Mutating a nanobody against the C-terminal region of Salegentibacter TonB

Target, the C-terminal region of a Salegentibacter TonB protein: MKKLMFCFFLLIGSFAFAQNDVEVKGNTVTVKEKAPIWPGCESSEDQKKCFNQQLMKHVKNNYKYPRNAEGEFIRGKVVVKMHIDENGKTVVTSVKGDQKPVIAAVENMLKKMPEMKPGTRGGKPTKISYTLPLNL

Starting nanobody (numbered sequentially, not by an antibody scheme): EVQLQASGGGLVQPGGSLRLSCAASGILPFNFETSWYRQAPGKQREVVATIMSLGLMRYQDSVEGRFTISRDMAKNTVYLQMNSLKPEDTAVYFCNAATNGGGYLTYWGQGTQVTVSS

This is the structural model for those sequences.
Amino acid sequence: MKKLMFCFFLLIGSFAFAQNDVEVKGNTVTVKEKAPIWPGCESSEDQKKCFNQQLMKHVKNNYKYPRNAEGEFIRGKVVVKMHIDENGKTVVTSVKGDQKPVIAAVENMLKKMPEMKPGTRGGKPTKISYTLPLNL
Amino acid sequence: EVQLQASGGGLVQPGGSLRLSCAASGILPFNFETSWYRQAPGKQREVVATIMSLGLMRYQDSVEGRFTISRDMAKNTVYLQMNSLKPEDTAVYFCNAATNGGGYLTYWGQGTQVTVSS
């Protein structure tokens, strides 16, 4: 497939710069994989970049810093493992870190993840797994 | 100009481990993403794992939990740690880097052979 914005873009030749996820050199063909599409990124020129930006914005907007008994922020590092399933739903498989209140706050933030258009592999919806390190 | 050098392939038994390295000769800004692809005999090349500019890591379902992508910024090198290797992991593995902005400028390294034999 070619996503074609206009009839004359069907010209054969050097449109390689329009293919963000695939490079074809000689006889090599690469299976096209599309990342899940975050709501609002549907028309983006770079949907993977848009996904990354929206994910970081989601963390920023929905993470609430926990406080200790003295009212100070509890900071910490976590590693999130999750996937976006074939239906576009986020499934969190682990949140590991050194501070239990930080882990709980991250889990609460992840519960607010929006439903997405699922990723595809060779045109078929597929599970896409992520590991997300956070320094909070 | 970025040049990529993939290495670390070899012959291993099922259940074994290998660590692939992709060294870059140019500057890879943190807004680059680096991917490992593989091409098995008679099949099309496919993405296996990606590390994105913000440290987000993405894995193909068939390797999740067994493969780990990582980056050493000081050495300008991306790694693929492959554990619990299976015969179906047999392929030539290639590294790829994509630039920032529009996401359409990309670089490929030469491949390194991984063979998992029973």

None of these binders was made or assayed, so all structures and binding effects are predictions.

1. Compared with the template (the best design so far, here the starting nanobody), p.Met57Lys, p.Arg58Asn and p.Asn100Met produced much looser predicted binding. In CDR2, Met57 had lain against target Thr131 and Pro133, and Arg58 against target Ile128 and Tyr130, while CDR3 Asn100 had no steady partner. The variant could not be placed reliably on the target. Lost CDR2 packing seemed the likeliest cause, though no mutation was isolated.

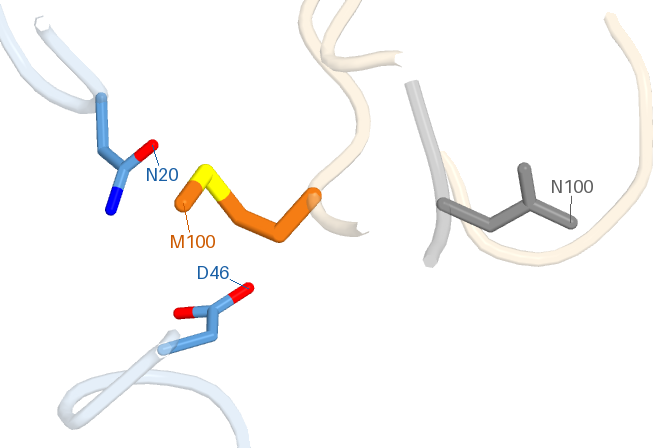
p.Asn100Met overlaid on the template's pose near target Asn20 and Asp46, with the old side chain gray, the new one orange and target residues blue. The close-ups each come from a single predicted structure, whose polar contacts are dashed; the text counts only contacts that most of the models share.

2. With p.Tyr104Leu, the binder likely ranked alongside the template, which was retained. The pose moved, but neither the aromatic ring nor the aliphatic replacement at this CDR3 position made lasting contact with the target.

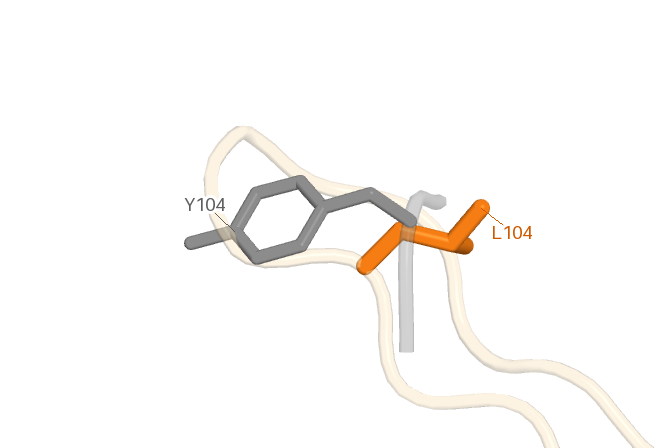
p.Tyr104Leu, with the old binder overlaid on the new pose and no target residue nearby.

3. For binding to the target, p.Tyr59His, p.Gly103Tyr and p.Tyr104Leu together were predicted to be detrimental, and were dropped. CDR2 Tyr59 had shared a backbone hydrogen bond with target Ser129, whereas both CDR3 positions lacked stable contacts. The new binding mode was uncertain. Since p.Tyr104Leu alone had been neutral, suspicion fell on the other two mutations.

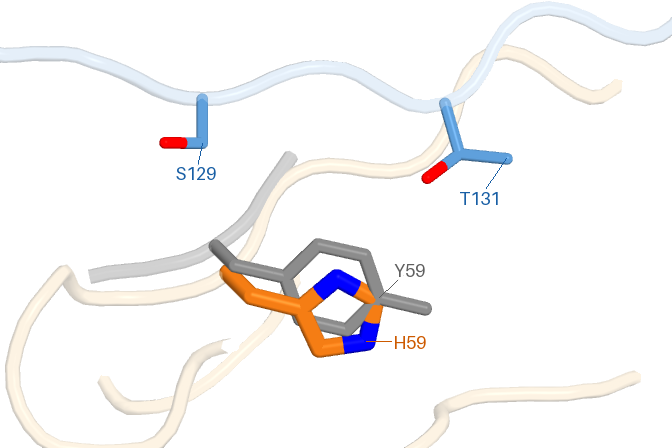
p.Tyr59His beside target Ser129 and Thr131.

4. The set p.Leu54Tyr, p.Gly55Thr and p.Gly101Phe underperformed the template in the predictions. Binder Leu54 had no steady contact, Gly55 had grazed target Thr131 and Pro133, and Gly101 had grazed target Asp46. No dependable complex emerged. Adding side chains where glycines approached the target may have crowded the interface or restricted the loops.

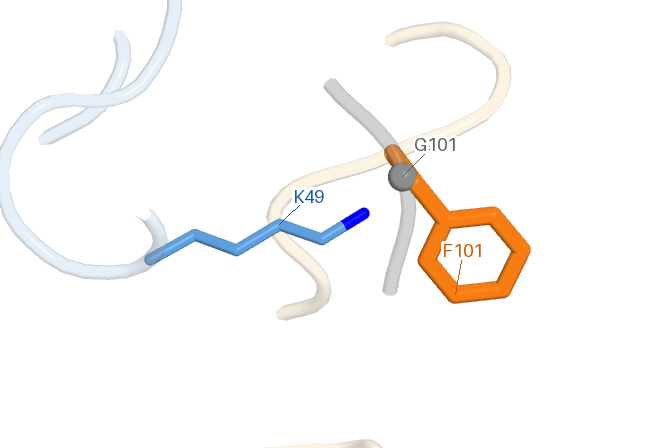
p.Gly101Phe overlaid on the template's pose near target Lys49.

5. A single change, p.Arg58Gly, brought a steep decline in predicted binding. Arginine had packed against target Ile128 and Tyr130 despite sitting near the like charge of target Lys48, and without it the binder had no convincing placement. That packing apparently outweighed any repulsion, and glycine may also have made CDR2 too flexible.

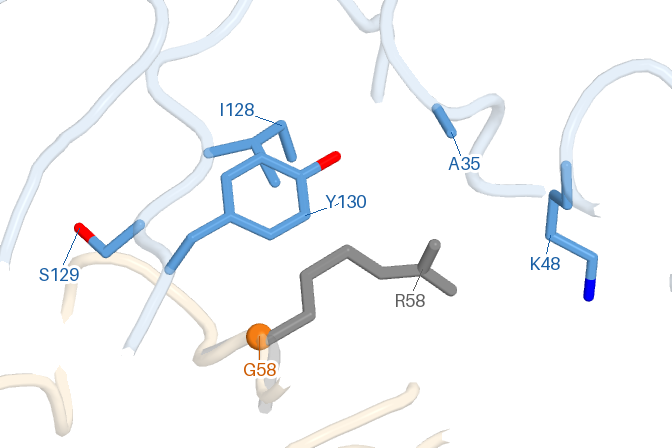
p.Arg58Gly overlaid on the template's pose among target Lys48, Ile128 and Tyr130.

6. The predicted affinity conferred by p.Leu54Ile exceeded that of the template. Leucine had found no steady partner, but in a shifted pose isoleucine packed against Asn52 and Met56 in a target helix. The two side chains are isomers, so shape probably mattered, with branching nearer the backbone suiting this surface. This variant became the template.

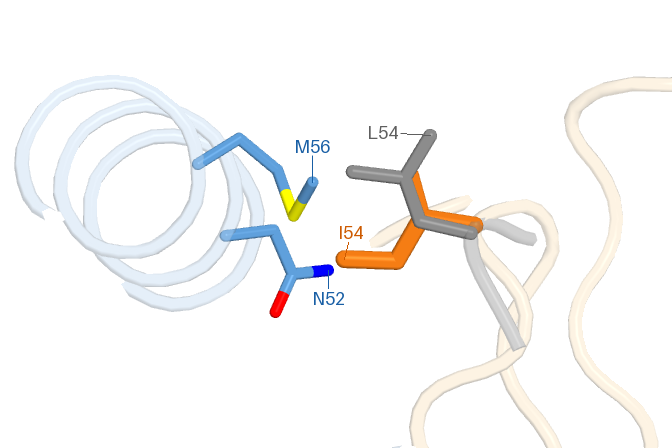
p.Leu54Ile beside target Asn52 and Met56.

7. Compared with the new template, p.Thr106Leu produced much looser modelled binding and was discarded. The CDR3 threonine had only brushed target Lys25, and leucine made no persistent contact. So small a difference did not explain so large a drop.

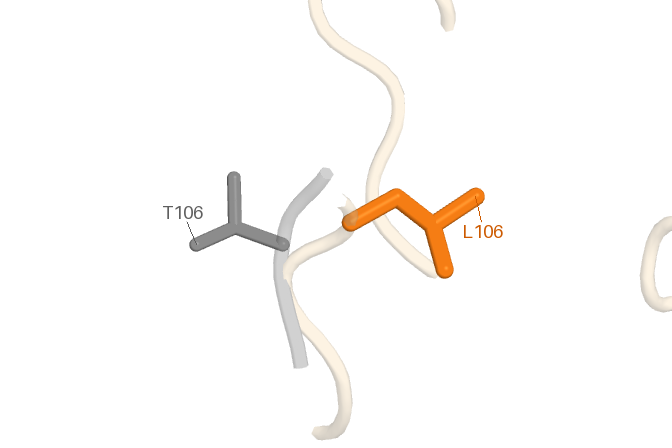
p.Thr106Leu, with the old binder superposed on the new pose and no target residue in range.

8. With p.Pro29Leu, p.Met52Tyr and p.Ile54Phe, the binder likely ranked above the template, and all three were carried forward. CDR1 position 29 remained without a steady contact. In CDR2, Met52 had only skimmed target Asn52 and Tyr130, whereas Tyr52 packed against target Lys48, and Phe54 kept isoleucine's contacts with target Asn52 and Met56. Aromatic rings pack well on lysine's aliphatic stem and on methionine, which could explain the gain, but no one mutation could be credited.

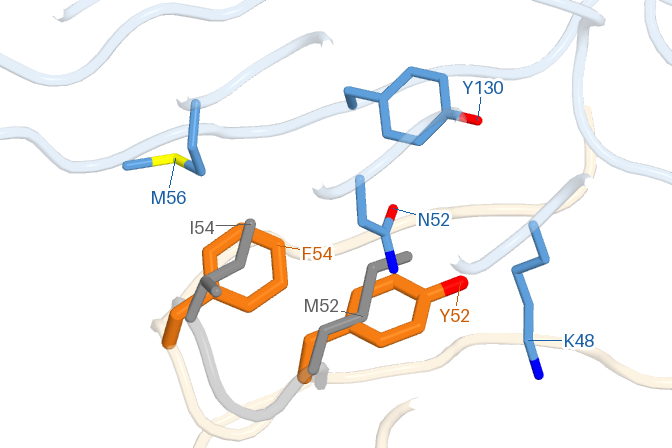
p.Ile54Phe and p.Met52Tyr with target Lys48, Asn52, Met56 and Tyr130.

9. For predicted binding, p.Leu28Pro was detrimental, so leucine stayed. Neither residue at this CDR1 position engaged the target consistently, and the contacts offered no explanation. Proline's constrained backbone may have altered the loop.

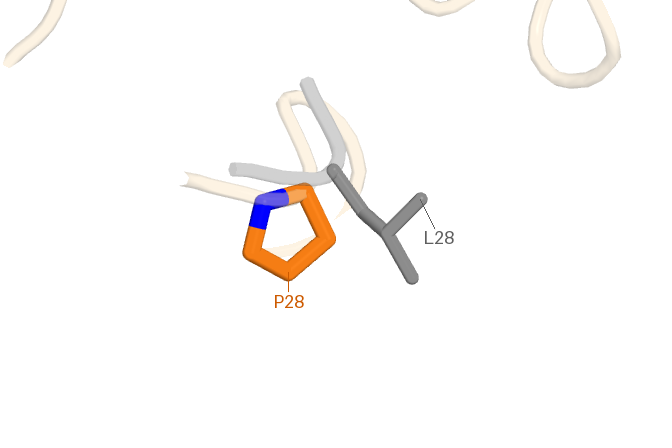
p.Leu28Pro, with no target residue close enough to show.

10. The combination of p.Met57Leu, p.Gly101Val and p.Tyr104Phe fell far short of the template in computed binding. Binder Met57 had provided a backbone hydrogen bond to target Thr131 and packing on Thr131 and Pro133. Gly101 had lightly touched target Asp46 and Lys49, and Tyr104 had no regular partner. The variant's position on the target was unresolved. Branched leucine may have fitted less well than flexible methionine, though the CDR3 changes could also have contributed.

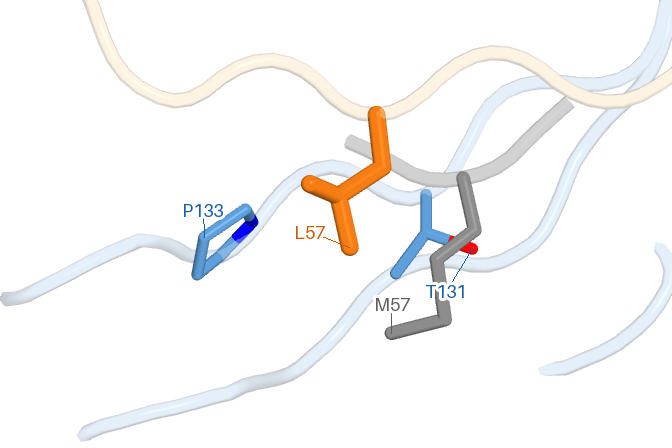
p.Met57Leu beside target Thr131 and Pro133.

11. The mutation p.Thr106Leu was made again, now on the template from variant 8, and brought essentially no change in predicted binding. Neither residue contacted the target steadily, although binder Arg58 gained a hydrogen bond to the backbone of target Lys34. Threonine was kept. The contrast with variant 7 suggested that a mutation's cost can depend on the surrounding sequence.

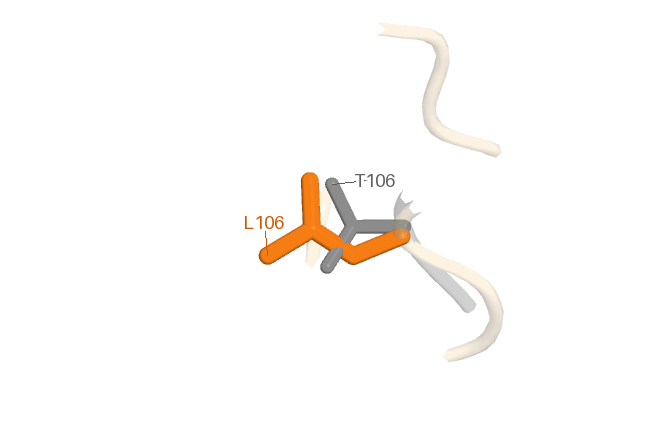
p.Thr106Leu, with the old binder laid over the new pose and no target residue nearby.

12. The expected affinity with p.Tyr52Met, p.Tyr59Phe and p.Gly103Met trailed far behind the template's. Position 52 lost its packing on target Lys48 and merely grazed target Asn52. Phe59 preserved the backbone bond to target Ser129, and Met103 found no partner. The pose shifted, and binder Met57 came off target Pro133. Removing the Tyr52 ring plausibly contributed, but its share could not be separated.

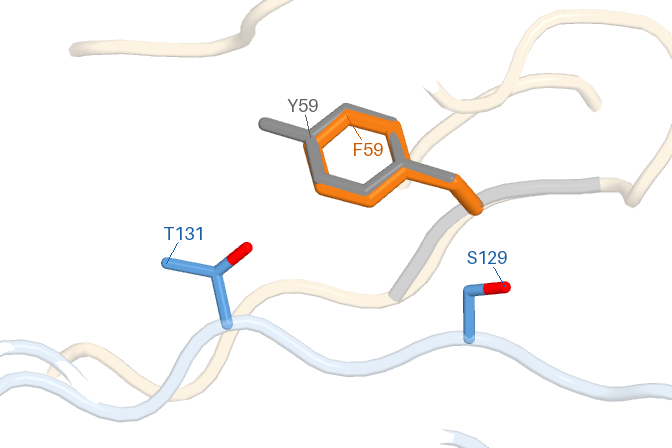
p.Tyr59Phe near target Ser129 and Thr131, with the old binder overlaid on the new pose.

13. Compared with the template, p.Tyr104Met produced roughly equivalent predicted binding and was not adopted. In a shifted pose, methionine just reached target Lys3, where tyrosine had made no stable contact. As in variant 2, this side chain seemed to matter little.

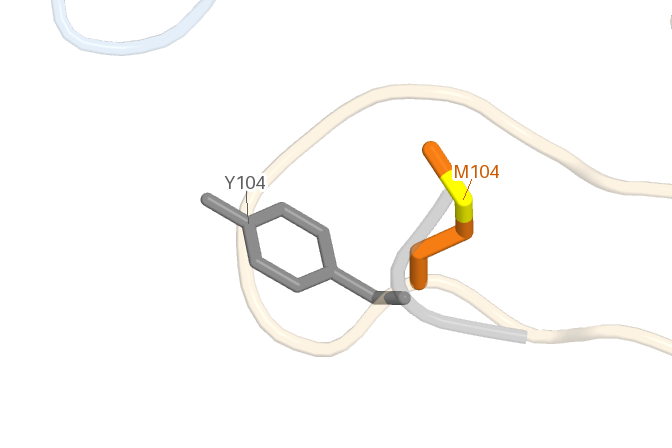
p.Tyr104Met, with the old binder superposed on the new pose and no target residue drawn.

14. With p.Asn31Lys, the binder likely ranked above the template, and it became the new one. Neither side chain at this CDR1 position held a steady target contact, and the salt bridge from binder Glu46 to target Arg121 was lost. The contacts left the gain unexplained.

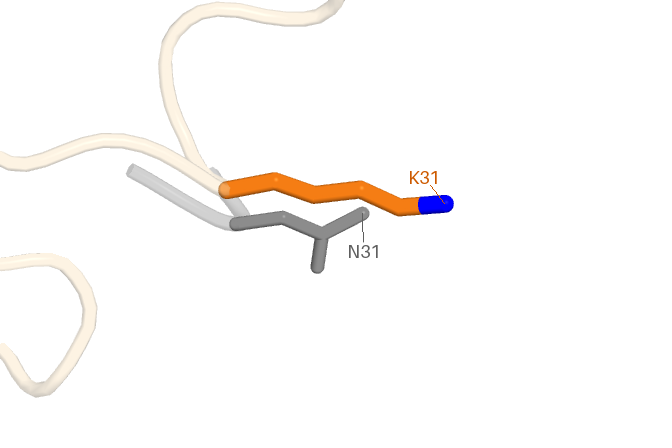
p.Asn31Lys, with no target residue within drawing distance.

15. For binding, p.Tyr59Arg was predicted to be strongly detrimental. Arginine kept the backbone bond to target Ser129, packed against target Lys81 and Ser129 through Thr131, and hydrogen-bonded to target Thr131 and the Met82 and Tyr130 backbones. Binder Arg58 and Asp61 also gained hydrogen bonds to Ser129. However, the pose moved and the framework gave up contacts: Arg45 lost its hydrogen bond to target Thr30, Gln60 left target Arg121, and Glu64 left target Ser129. Those losses, perhaps with the cost of placing a positive charge beside Lys81, may have outweighed the additions.

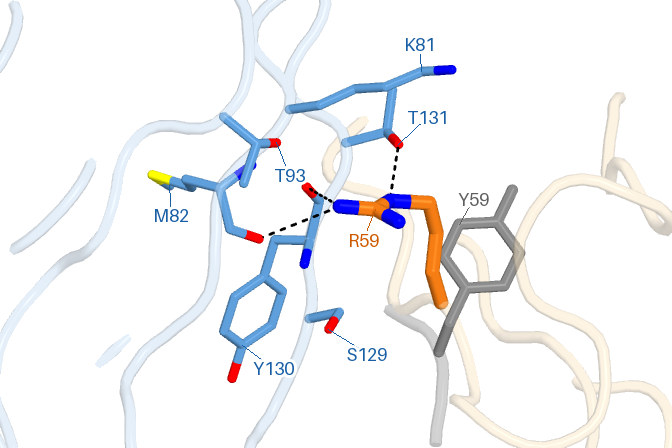
p.Tyr59Arg among target Lys81, Met82, Ser129, Tyr130 and Thr131.

16. The set p.Glu33Lys, p.Gly55Phe and p.Leu56Met greatly underperformed the template in predicted binding. Binder Glu33 had formed a salt bridge with target Lys48, Gly55 had skirted target Thr131 and Pro133, and Leu56 had nestled against target Leu55, Tyr130 and Leu132. The variant gave no trustworthy pose. Charge repulsion, crowding and disturbed hydrophobic packing were all plausible causes.

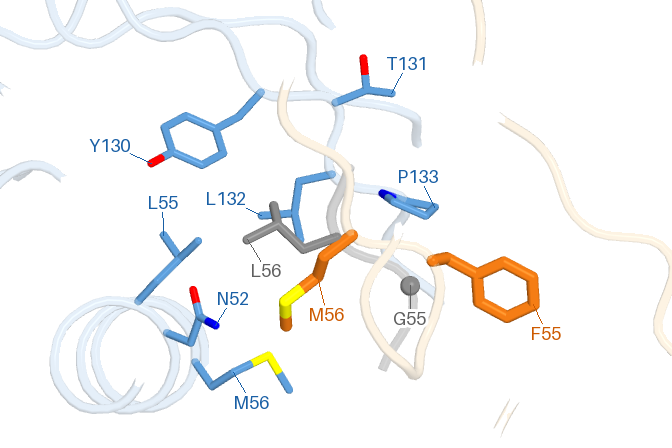
p.Leu56Met and p.Gly55Phe overlaid on the template's pose near target Leu55 and Tyr130 through Pro133.

17. The change p.Met57Ala led to a sharp decline in modelled binding, with no reliable placement on the target. Alanine could in principle still make the backbone bond to target Thr131, so the result pointed to methionine's side chain, probably through its packing on target Thr131 and Pro133.

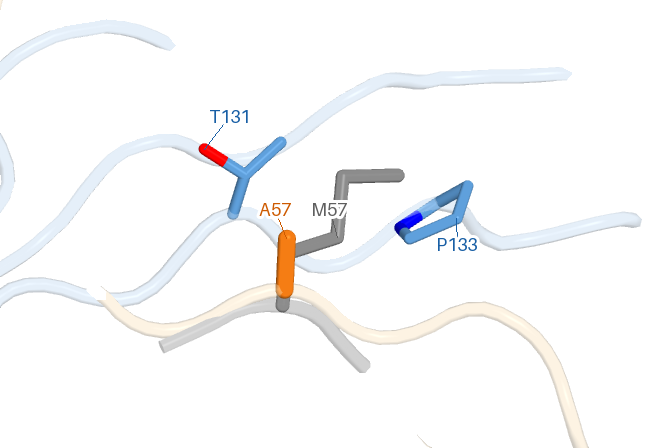
p.Met57Ala overlaid on the template's pose beside target Thr131 and Pro133.

18. The predicted affinity conferred by p.Tyr52Thr trailed the template's. The short threonine lost the packing on target Lys48 and only brushed target Asn52. Binder Met57 also lost contact with target Pro133, as in variant 12, suggesting that the tyrosine ring helped seat the rest of CDR2.

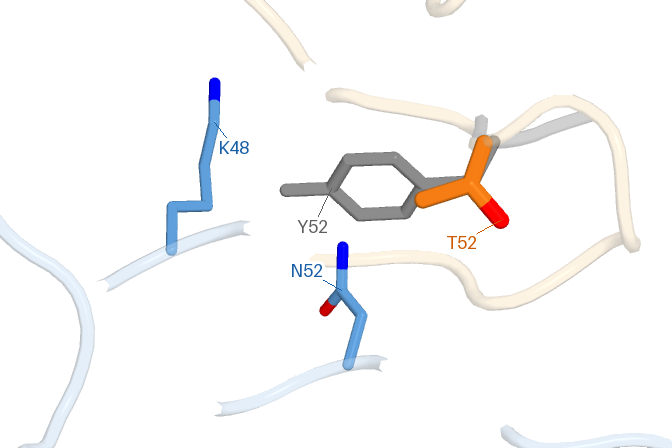
p.Tyr52Thr beside target Lys48 and Asn52.

The best design was variant 14, which differed from the start by p.Pro29Leu, p.Asn31Lys, p.Met52Tyr and p.Leu54Phe. Its predicted binding was far better than the starting nanobody's, and its interface was modelled with confidence.

Final sequence: EVQLQASGGGLVQPGGSLRLSCAASGILLFKFETSWYRQAPGKQREVVATIYSFGLMRYQDSVEGRFTISRDMAKNTVYLQMNSLKPEDTAVYFCNAATNGGGYLTYWGQGTQVTVSS

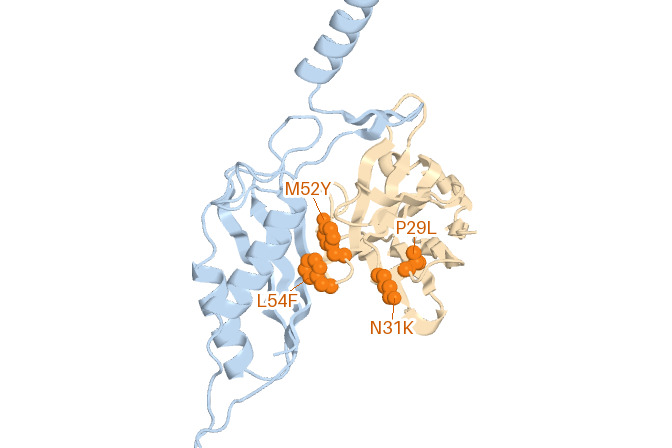
The final complex, with the target pale blue, the binder pale orange and side chains that differ from the start as orange spheres.

Against this target, the predictions favored a CDR2 that packed against both the helix and the strand around target Tyr130. On the helix side, that meant tyrosine at binder position 52 against target Lys48, and a suitably shaped hydrophobe at 54 (isoleucine, or phenylalanine in the best design) against target Asn52 and Met56. Along the strand, they favored keeping the binder's hydrophobic Leu56, long Met57 and Arg58, and Tyr59, with the backbones of 57 and 59 bonded to target Thr131 and Ser129. In the final model, Arg58 also formed a salt bridge with target Glu33.

Around this core, the binder's acidic Glu33 and Asp61 paired with target Lys48 and Lys127, and framework residues 37 and 44 to 47 lay along target residues 28 to 33, although the framework was never varied. Lys31 was favored for reasons the contacts did not reveal, and position 104 tolerated leucine and methionine. The predictions argued against shortening binder residues 52, 57 or 58, against proline at 28, and against arginine at 59 despite its added contacts. Replacing the glycines at 55, 101 or 103, or reversing the charge at 33, also fared poorly, but these changes were tried only in combinations.